# A nanobody against a primase-like DNA-binding domain

The site on this primase-like DNA-binding domain-containing protein from Bacillales poses a problem of mixed chemistry. Nonpolar side chains on its helices and a short strand lie among lysines, arginines and aspartates. A binder has to cover the nonpolar surface while leaving charges and backbone groups either in water or with a suitable partner. Nothing here is measured: structures and effects alike come from computational prediction.

Target sequence: MVGDFIKDNIVRDQGHKTSHKDLYEKYVEYCKGENEEPCSKNKFGRVMKAFDCGANTNCRGVRMHKGIRLKNEQKG

Starting nanobody: EVQLLESGGGEVQPGGSLRLSCAASGFTFSDYGFSWYRQAPGKQREWVSHINIDLIAVYAESVKGRFTISRDNAKNTLYLQMSSLRAEDTAVYYCARFQIPEDGVEIVWGQGTLVTVKP

The two are predicted to dock like this:
């Protein structure tokens, strides 16, 4: 499901950032819409990293996915 | 021209093994990540596995522990070793060159190779 989520929902957008928590919540919603069980948040992060969509921790300890957005979000 | 050509599909008994290959041409193979996808009859194409340029491999939960993705950059070839095959693994398997450019996802698909797991 994570690879399908990325294919269907993720685009690059330099200057955008999305928290790892928020992105995982959207992935869980995607899985529910497909009647599938989501993988763990840590597994989700590993797959995102393998697709070059990984997160880094900012100075406040929050993991952020920089340079990507969900297709339906405003560019920004 | 960019081309991906899968091979190695066939019929196999449950519990059996197959190795799929994807021969690539027309681009610099080592610069890209690749995925395997599959499509069972009457279903949407679904992601199976991905390997990036640093050889980090990830898998869908349904195949984890049974399938192994690998690549040989010297031979411009992507592989999927499948073992412990089940009836639900029956599908056309596609290799895909995967890239996420600005404002899009860009995927180059192979033609597919059929894997049939006989009940």
């Amino acid at each position: 499901m994570v690879g399908d989520f990325i294919k269907d929902n993720i685009v690059r957008d330099q200057g955008h950032k999305t928290s790892h928590k928020d992105l995982y919540e959207k992935y869980v919603e995607y899985c529910k819409g497909e009647n599938e069980e989501p993988c763990s948040k840590n597994k989700f992060g590993r797959v995102m990293k393998a697709f070059d969509c990984g997160a880094n921790t900012n100075c406040r300890g929050v993991r952020m996915h920089k340079g990507i957005r969900l297709k339906n979000e405003q560019k920004g | 021209e960019v081309q991906l050509l899968e091979s190695g599909g066939g019929e196999v008994q449950p519990g059996g093994s197959l190795r799929l290959s994807c021969a690539a041409s027309g681009f610099t193979f080592s610069d890209y990540g690749f995925s395997w996808y599959r499509q069972a009859p009457g279903k949407q194409r679904e992601w199976v596995s991905h390997i990036n340029i640093d050889l980090i491999a990830v898998y869908a939960e349904s195949v984890k522990g049974r399938f192994t993705i690998s690549r040989d950059n010297a031979k411009n070839t992507l592989y999927l070793q499948m073992s412990s095959l089940r009836a639900e693994d029956t599908a056309v398997y596609y290799c895909a060159r995967f890239q996420i450019p600005e404002d899009g996802v860009e995927i180059v698909w192979g033609q597919g190779t059929l894997v049939t797991v006989k009940p």

Numbering runs sequentially along each chain and follows no antibody scheme.

In the starting model, the binder's framework lays Trp47 against target Gly3, Val47 and Phe51, rests Tyr37 on target Lys7, and pairs Glu61 with target Lys43. CDR2 gathers around target Ala50. From CDR3, Phe98 meets target Ile6, Lys7 and Phe51, while Ile100 reaches the target's strand at Val11 and Arg12. Each mutant is made from the running best and compared with it.

## CDR2 and the helix end at target Ala50

The first mutant has leucine in place of Ile56 and alanine in place of Val58, both in CDR2, and predicted affinity increases. Ile56 only grazes target Ala50, whereas leucine lies against both Ala50 and Lys49. Ala58 keeps the contact with target Val47 but gives up Ala50. Elsewhere, binder Asn52 gains contact with target Ala50 and a hydrogen bond to target Asp52, and binder Val105 reaches target Lys7. Binder His50 leaves Ala50, binder Asp103 loses its backbone bond to target Arg12, and binder Glu102 no longer sits near the like charge of target Asp13. The loop may fit the helix end better, though neither change can be credited alone. Both are carried forward.

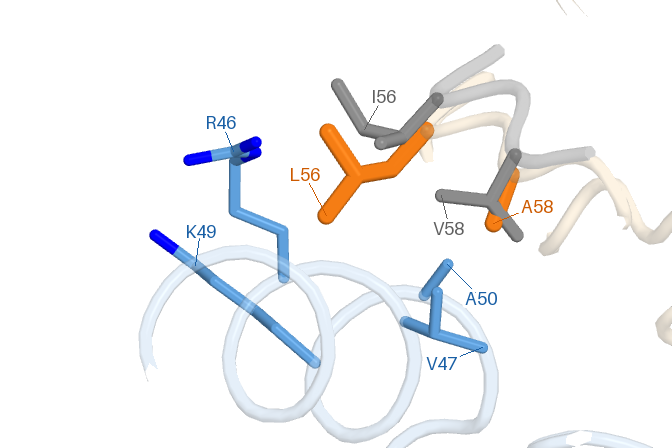
Leucine in place of Ile56 and alanine in place of Val58 beside target Arg46, Val47, Lys49 and Ala50, with old side chains gray, new ones orange and target residues blue. Dashes in these pictures mark polar contacts in a single prediction; only those that persist from model to model count as bonds in the text.

With tryptophan in place of Ser35 in CDR1 and leucine in place of Asn52 in CDR2, the nanobody is predicted to bind far more weakly. Ser35 just brushes target Phe51, while Asn52 hydrogen bonds to target Asp52 and the backbone of Ala50. The mutant cannot be placed reliably, so its contacts are unknown. Leucine's side chain cannot make those bonds, and tryptophan may be too large, but the effects are not separated. Neither change is kept.

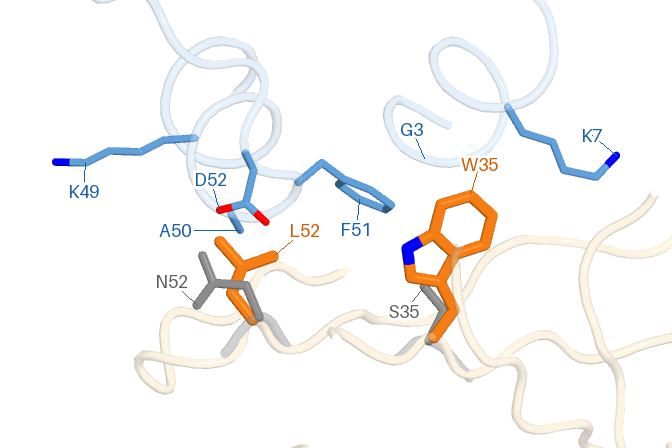
Tryptophan in place of Ser35 and leucine in place of Asn52, laid onto the earlier design's pose near target Gly3, Lys7, Ala50, Phe51 and Asp52.

Isoleucine in place of His50, also in CDR2, is inferior by the score. Histidine rests against target Phe51; isoleucine keeps that contact and adds target Ala50, so the contacts do not explain the loss. Perhaps a flat, polar ring suits this spot better than a branched hydrocarbon. His50 stays.

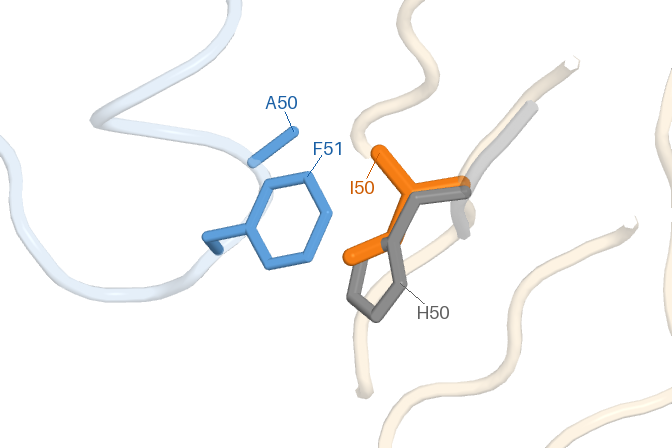
Isoleucine in place of His50, with target Ala50 and Phe51.

## CDR3 beside target Arg12

Glycine in place of Pro101 in CDR3 is predicted to bind more tightly. Proline hardly reaches target Arg12, but glycine forms a backbone-to-backbone hydrogen bond with it. Binder Ile100 loses its own backbone bond to Arg12 and gains contact with target Ile6. Further away, binder Glu61 settles against target Lys43, and binder Asn52 loses its packing against Ala50. Glycine has the amide hydrogen that proline lacks and much more torsional freedom, either of which could help the loop meet the strand. Gly101 joins the running best.

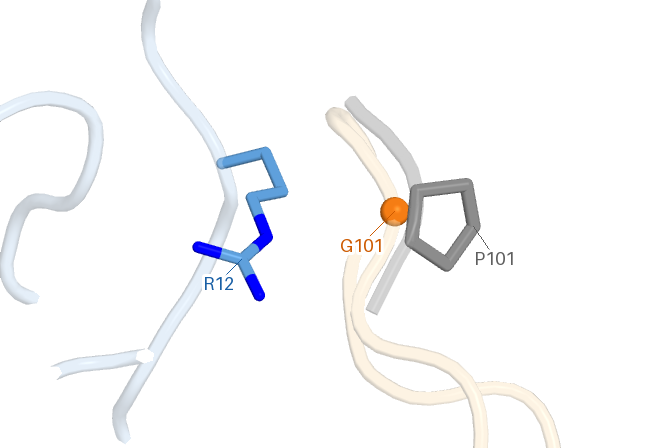
Glycine in place of Pro101, with target Arg12.

## Around target Lys7 and Asp52

Glycine in place of Leu55 in CDR2, together with valine in place of Ile107 in CDR3, leaves predicted affinity about the same. Neither residue at position 55 makes a lasting target contact, and valine lies against target Lys7 as isoleucine does, so the extra carbon appears dispensable. The running best stands.

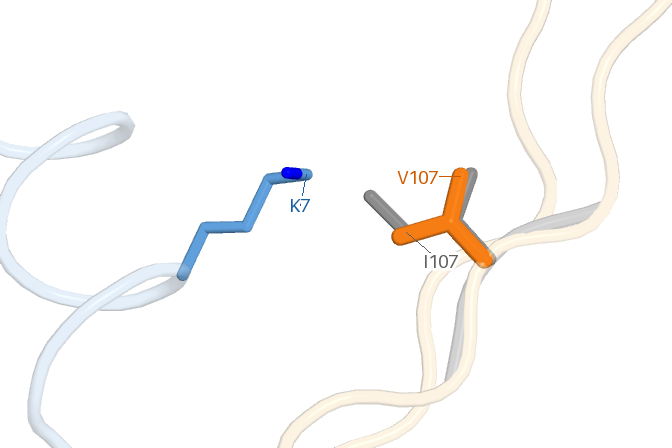
Valine in place of Ile107, with target Lys7.

A mutant with alanine in place of Val105 and valine in place of Ile107 comes out level by the score. Both shortened CDR3 side chains still touch target Lys7. Binder Tyr37 and Phe98 also cover that lysine, which may be why trimming costs so little. Neither change is adopted.

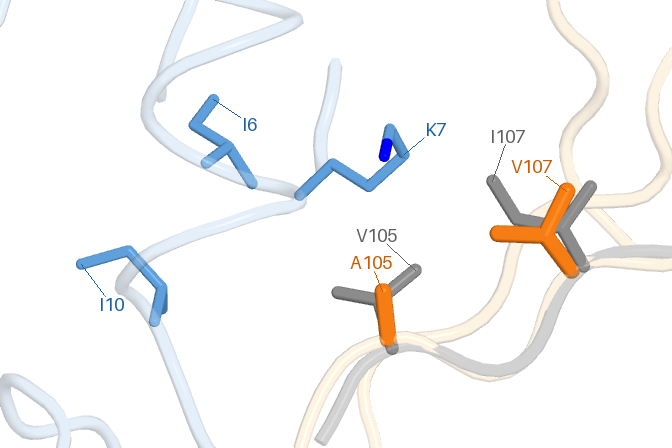
Alanine in place of Val105 and valine in place of Ile107, with target Ile6, Lys7 and Ile10.

On its own, alanine in place of Val105 is predicted to bind about as tightly as the running best. A methyl group is enough to keep the contact with target Lys7, suggesting that valine's branches add little. Val105 remains.

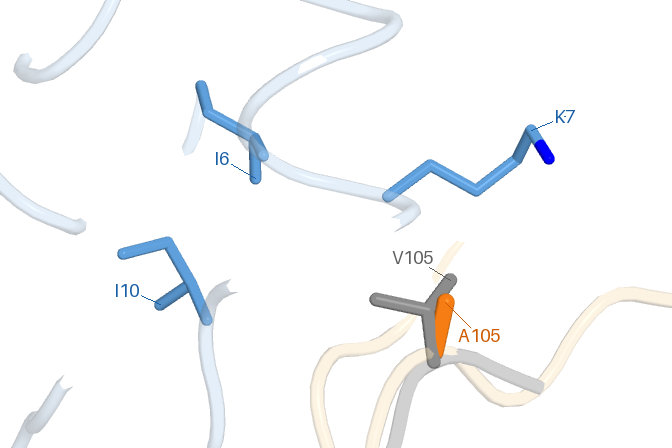
Alanine in place of Val105, with target Ile6, Lys7 and Ile10.

In CDR1, serine in place of Gly33 makes no appreciable difference to predicted affinity. Glycine has no consistent target contact, while serine hydrogen bonds to target Asp52. Such a bond may only repay the cost of taking both groups away from water. The change is not kept.

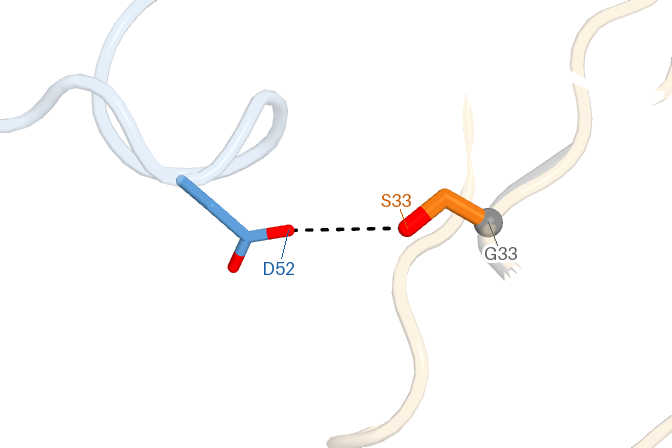
Serine in place of Gly33, with target Asp52.

With threonine in place of Ala57 in CDR2 and alanine in place of Val105, predicted affinity holds steady. Either residue at 57 only skims target Ala50, and Ala105 still meets target Lys7. Binder Asn52 regains packing against Ala50 as binder Glu102 loses contact with target Arg12. The running best is unchanged.

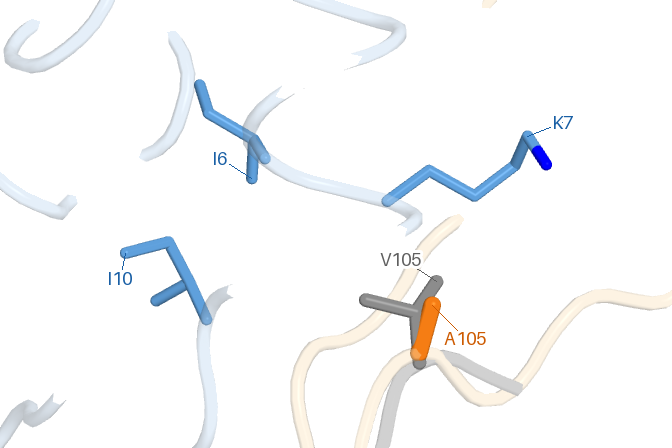
Alanine in place of Val105, near target Ile6, Lys7 and Ile10.

Serine in place of Ala58 and threonine in place of Val105 together tie with the running best by the score. Each introduces a hydroxyl, and each keeps its predecessor's contact, serine with target Val47 and threonine with target Lys7. Small, uncharged polar groups seem acceptable here, but neither is carried forward.

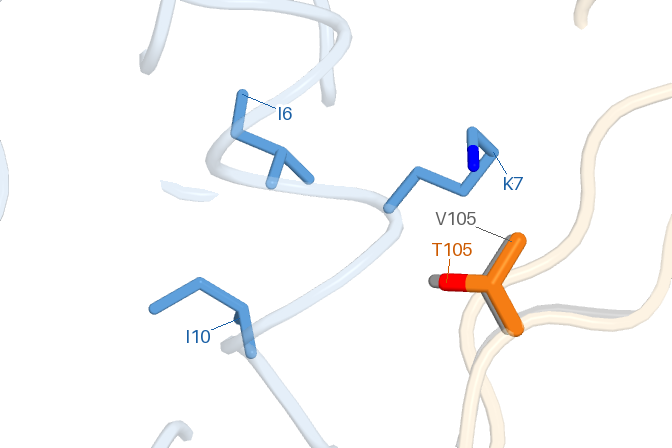
Threonine in place of Val105, with target Ile6, Lys7 and Ile10.

## The CDR2 turn

Taken alone, glycine in place of Leu55 has essentially no effect on predicted affinity. Neither residue engages the target steadily, so removing the side chain presumably takes nothing from the interface. Leu55 is retained.

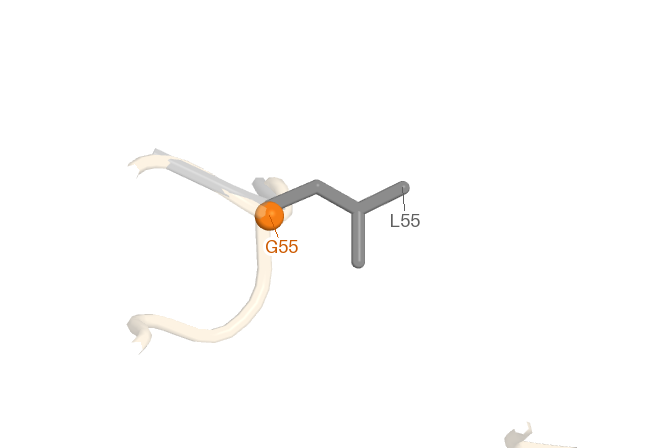
Glycine in place of Leu55, with no target residue close enough to be drawn.

With tyrosine in place of Asn52, predicted affinity decreases sharply. Asparagine fits against target Asp52 and hydrogen bonds to it and to the backbone of target Ala50; the tyrosine mutant yields no trustworthy arrangement. Both mutants that replace Asn52 fare very badly, which suggests that this spot needs a compact amide that neither leucine nor a long phenol can imitate. Asn52 stays.

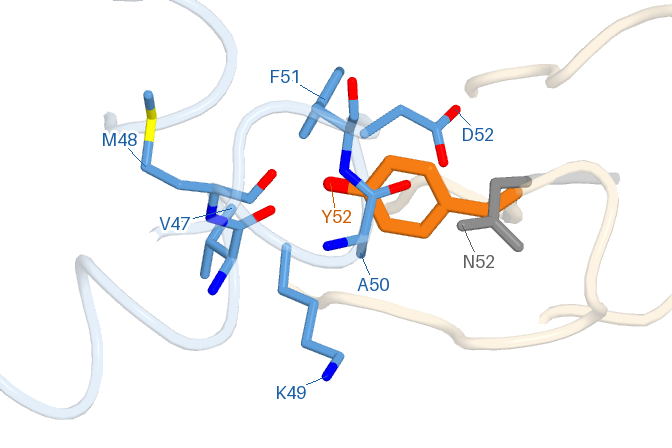
Tyrosine in place of Asn52, laid onto the earlier design's pose beside target Val47 through Asp52.

Aspartate in place of Leu56 is predicted to bind about equally well. It keeps leucine's contact with target Ala50 but loses Lys49, while binder Asn52 regains packing against Ala50. No salt bridge to the lysine appears, despite the new negative charge. Leucine's contact with Lys49 therefore seems inessential, although Leu56 remains in the running best.

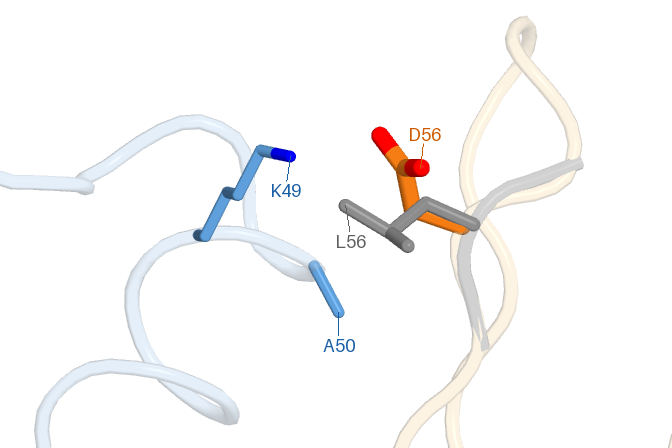
Aspartate in place of Leu56, with target Lys49 and Ala50.

## CDR3 from target Phe51 to the strand

Tryptophan in place of Phe98 in CDR3 decreases predicted affinity. Both rings touch target Ile6, Lys7 and Phe51, but in the mutant binder Ile100 loses its contact with Ile6 and binder Val105 picks one up. The larger ring may push its neighbours into a poorer fit. Phe98 is kept.

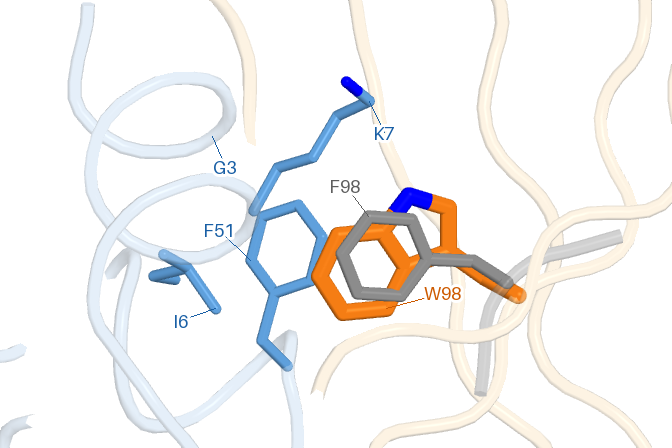
Tryptophan in place of Phe98, with target Gly3, Ile6, Lys7 and Phe51.

Arginine in place of Ile100 is far inferior by the score. Isoleucine nestles among target Ile6, Ile10, Val11 and Arg12. Arginine loses Ile6, keeps the others, reaches target Cys53 and hydrogen bonds to the backbone of target Phe51. Binder Phe98 also loses Ile6, and binder Glu61 stops packing against target Lys43, though binder Asn52 regains Ala50. The new bond probably cannot pay for disturbed packing and a positive charge in a largely nonpolar recess beside Arg12. Ile100 stays.

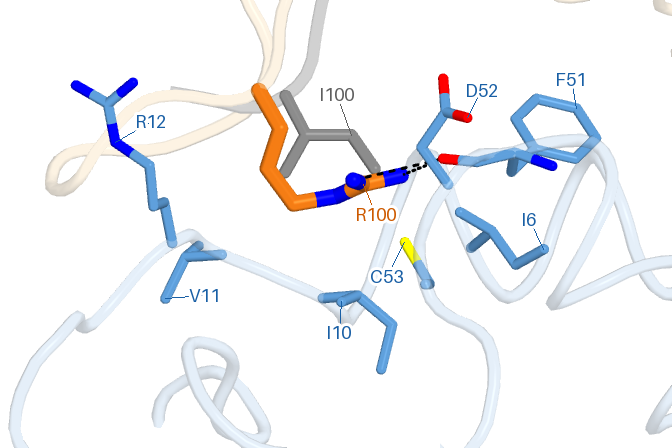
Arginine in place of Ile100, with target Ile6, Ile10, Val11, Arg12, Phe51 and Cys53.

Phenylalanine in place of Asp103 leaves predicted affinity roughly where it is. In the running best this CDR3 aspartate only brushes target Val11, and the ring does no more. Binder Glu61 and Glu102 lose their packing against target Lys43 and Arg12 respectively, at no evident cost. The position seems peripheral, and the change is not adopted.

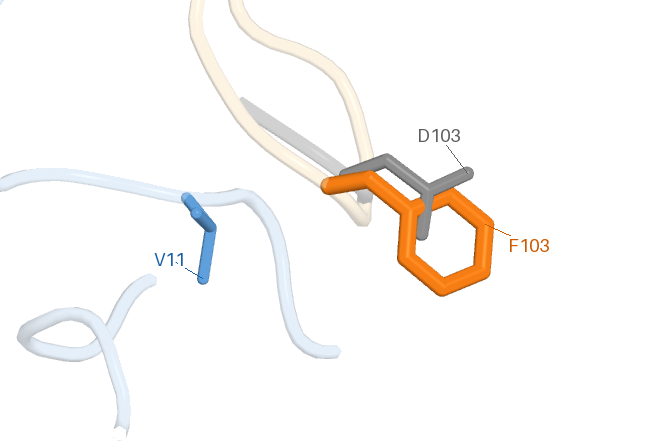
Phenylalanine in place of Asp103, with target Val11.

The mutant with aspartate in place of Gly101 and aspartate in place of Val105 is predicted to bind much more weakly. Gly101 bonds to the backbone of target Arg12 and Val105 rests on target Lys7, but no dependable model of the mutant complex emerges. Aspartate might restrict the backbone at 101, be poorly solvated at 105, or add repulsion within an already acidic loop. The blame cannot be assigned, and both changes are dropped.

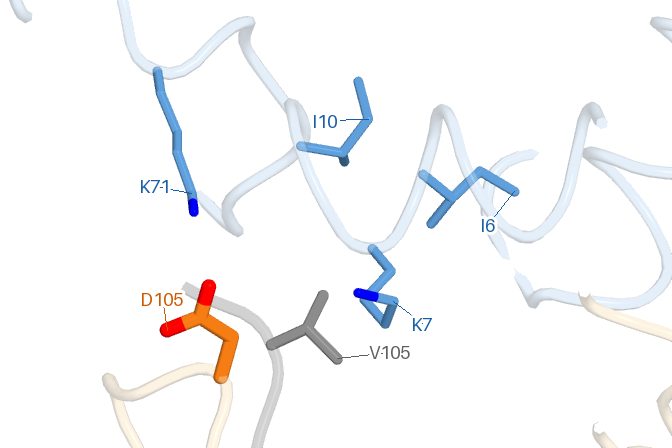
Aspartate in place of Val105, laid onto the earlier design's pose near target Ile6, Lys7, Ile10 and Lys71.

## The whole interface

The best design overall carries leucine in place of Ile56, alanine in place of Val58 and glycine in place of Pro101. It is far superior to the start by the score, and its interface is predicted with moderate confidence.

Final nanobody: EVQLLESGGGEVQPGGSLRLSCAASGFTFSDYGFSWYRQAPGKQREWVSHINIDLLAAYAESVKGRFTISRDNAKNTLYLQMSSLRAEDTAVYYCARFQIGEDGVEIVWGQGTLVTVKP

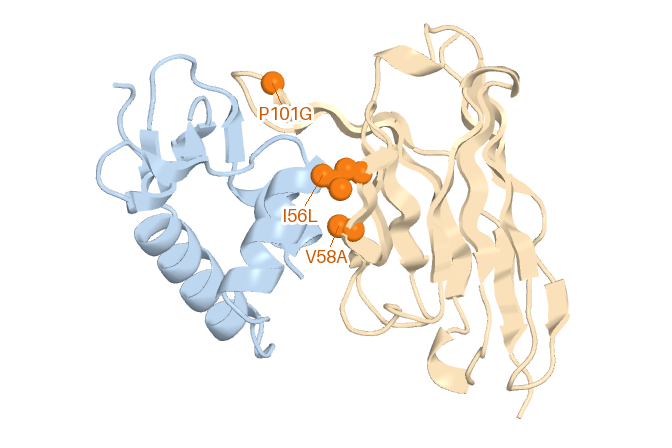
The whole final complex, with the target pale blue, the binder pale orange and the side chains that differ from the start as orange spheres.

The predictions favor a binder that covers target Ile6, Ile10 and Phe51 and the stem of Lys7 with closely fitted side chains. On the binder, that means phenylalanine over tryptophan at 98, nonpolar isoleucine over arginine at 100, and histidine over isoleucine at 50. Framework Tyr37, Trp47 and Glu61 also contribute contacts, although no mutant tests them.

Around that patch, the predictions favor small residues that can reach the target's backbone: asparagine at binder position 52 for target Ala50, and glycine at 101 for target Arg12. Binder Leu56 and Ala58 help as a pair, yet aspartate at 56 or serine at 58 does about as well. Binder positions 33, 55, 57, 103 and 107 accept the substitutes tried without gain, and 105 accepts small uncharged residues. What the predictions advise against is a bulky replacement for Asn52, a larger ring at 98, a long cationic side chain at 100, and aspartates at 101 and 105 together.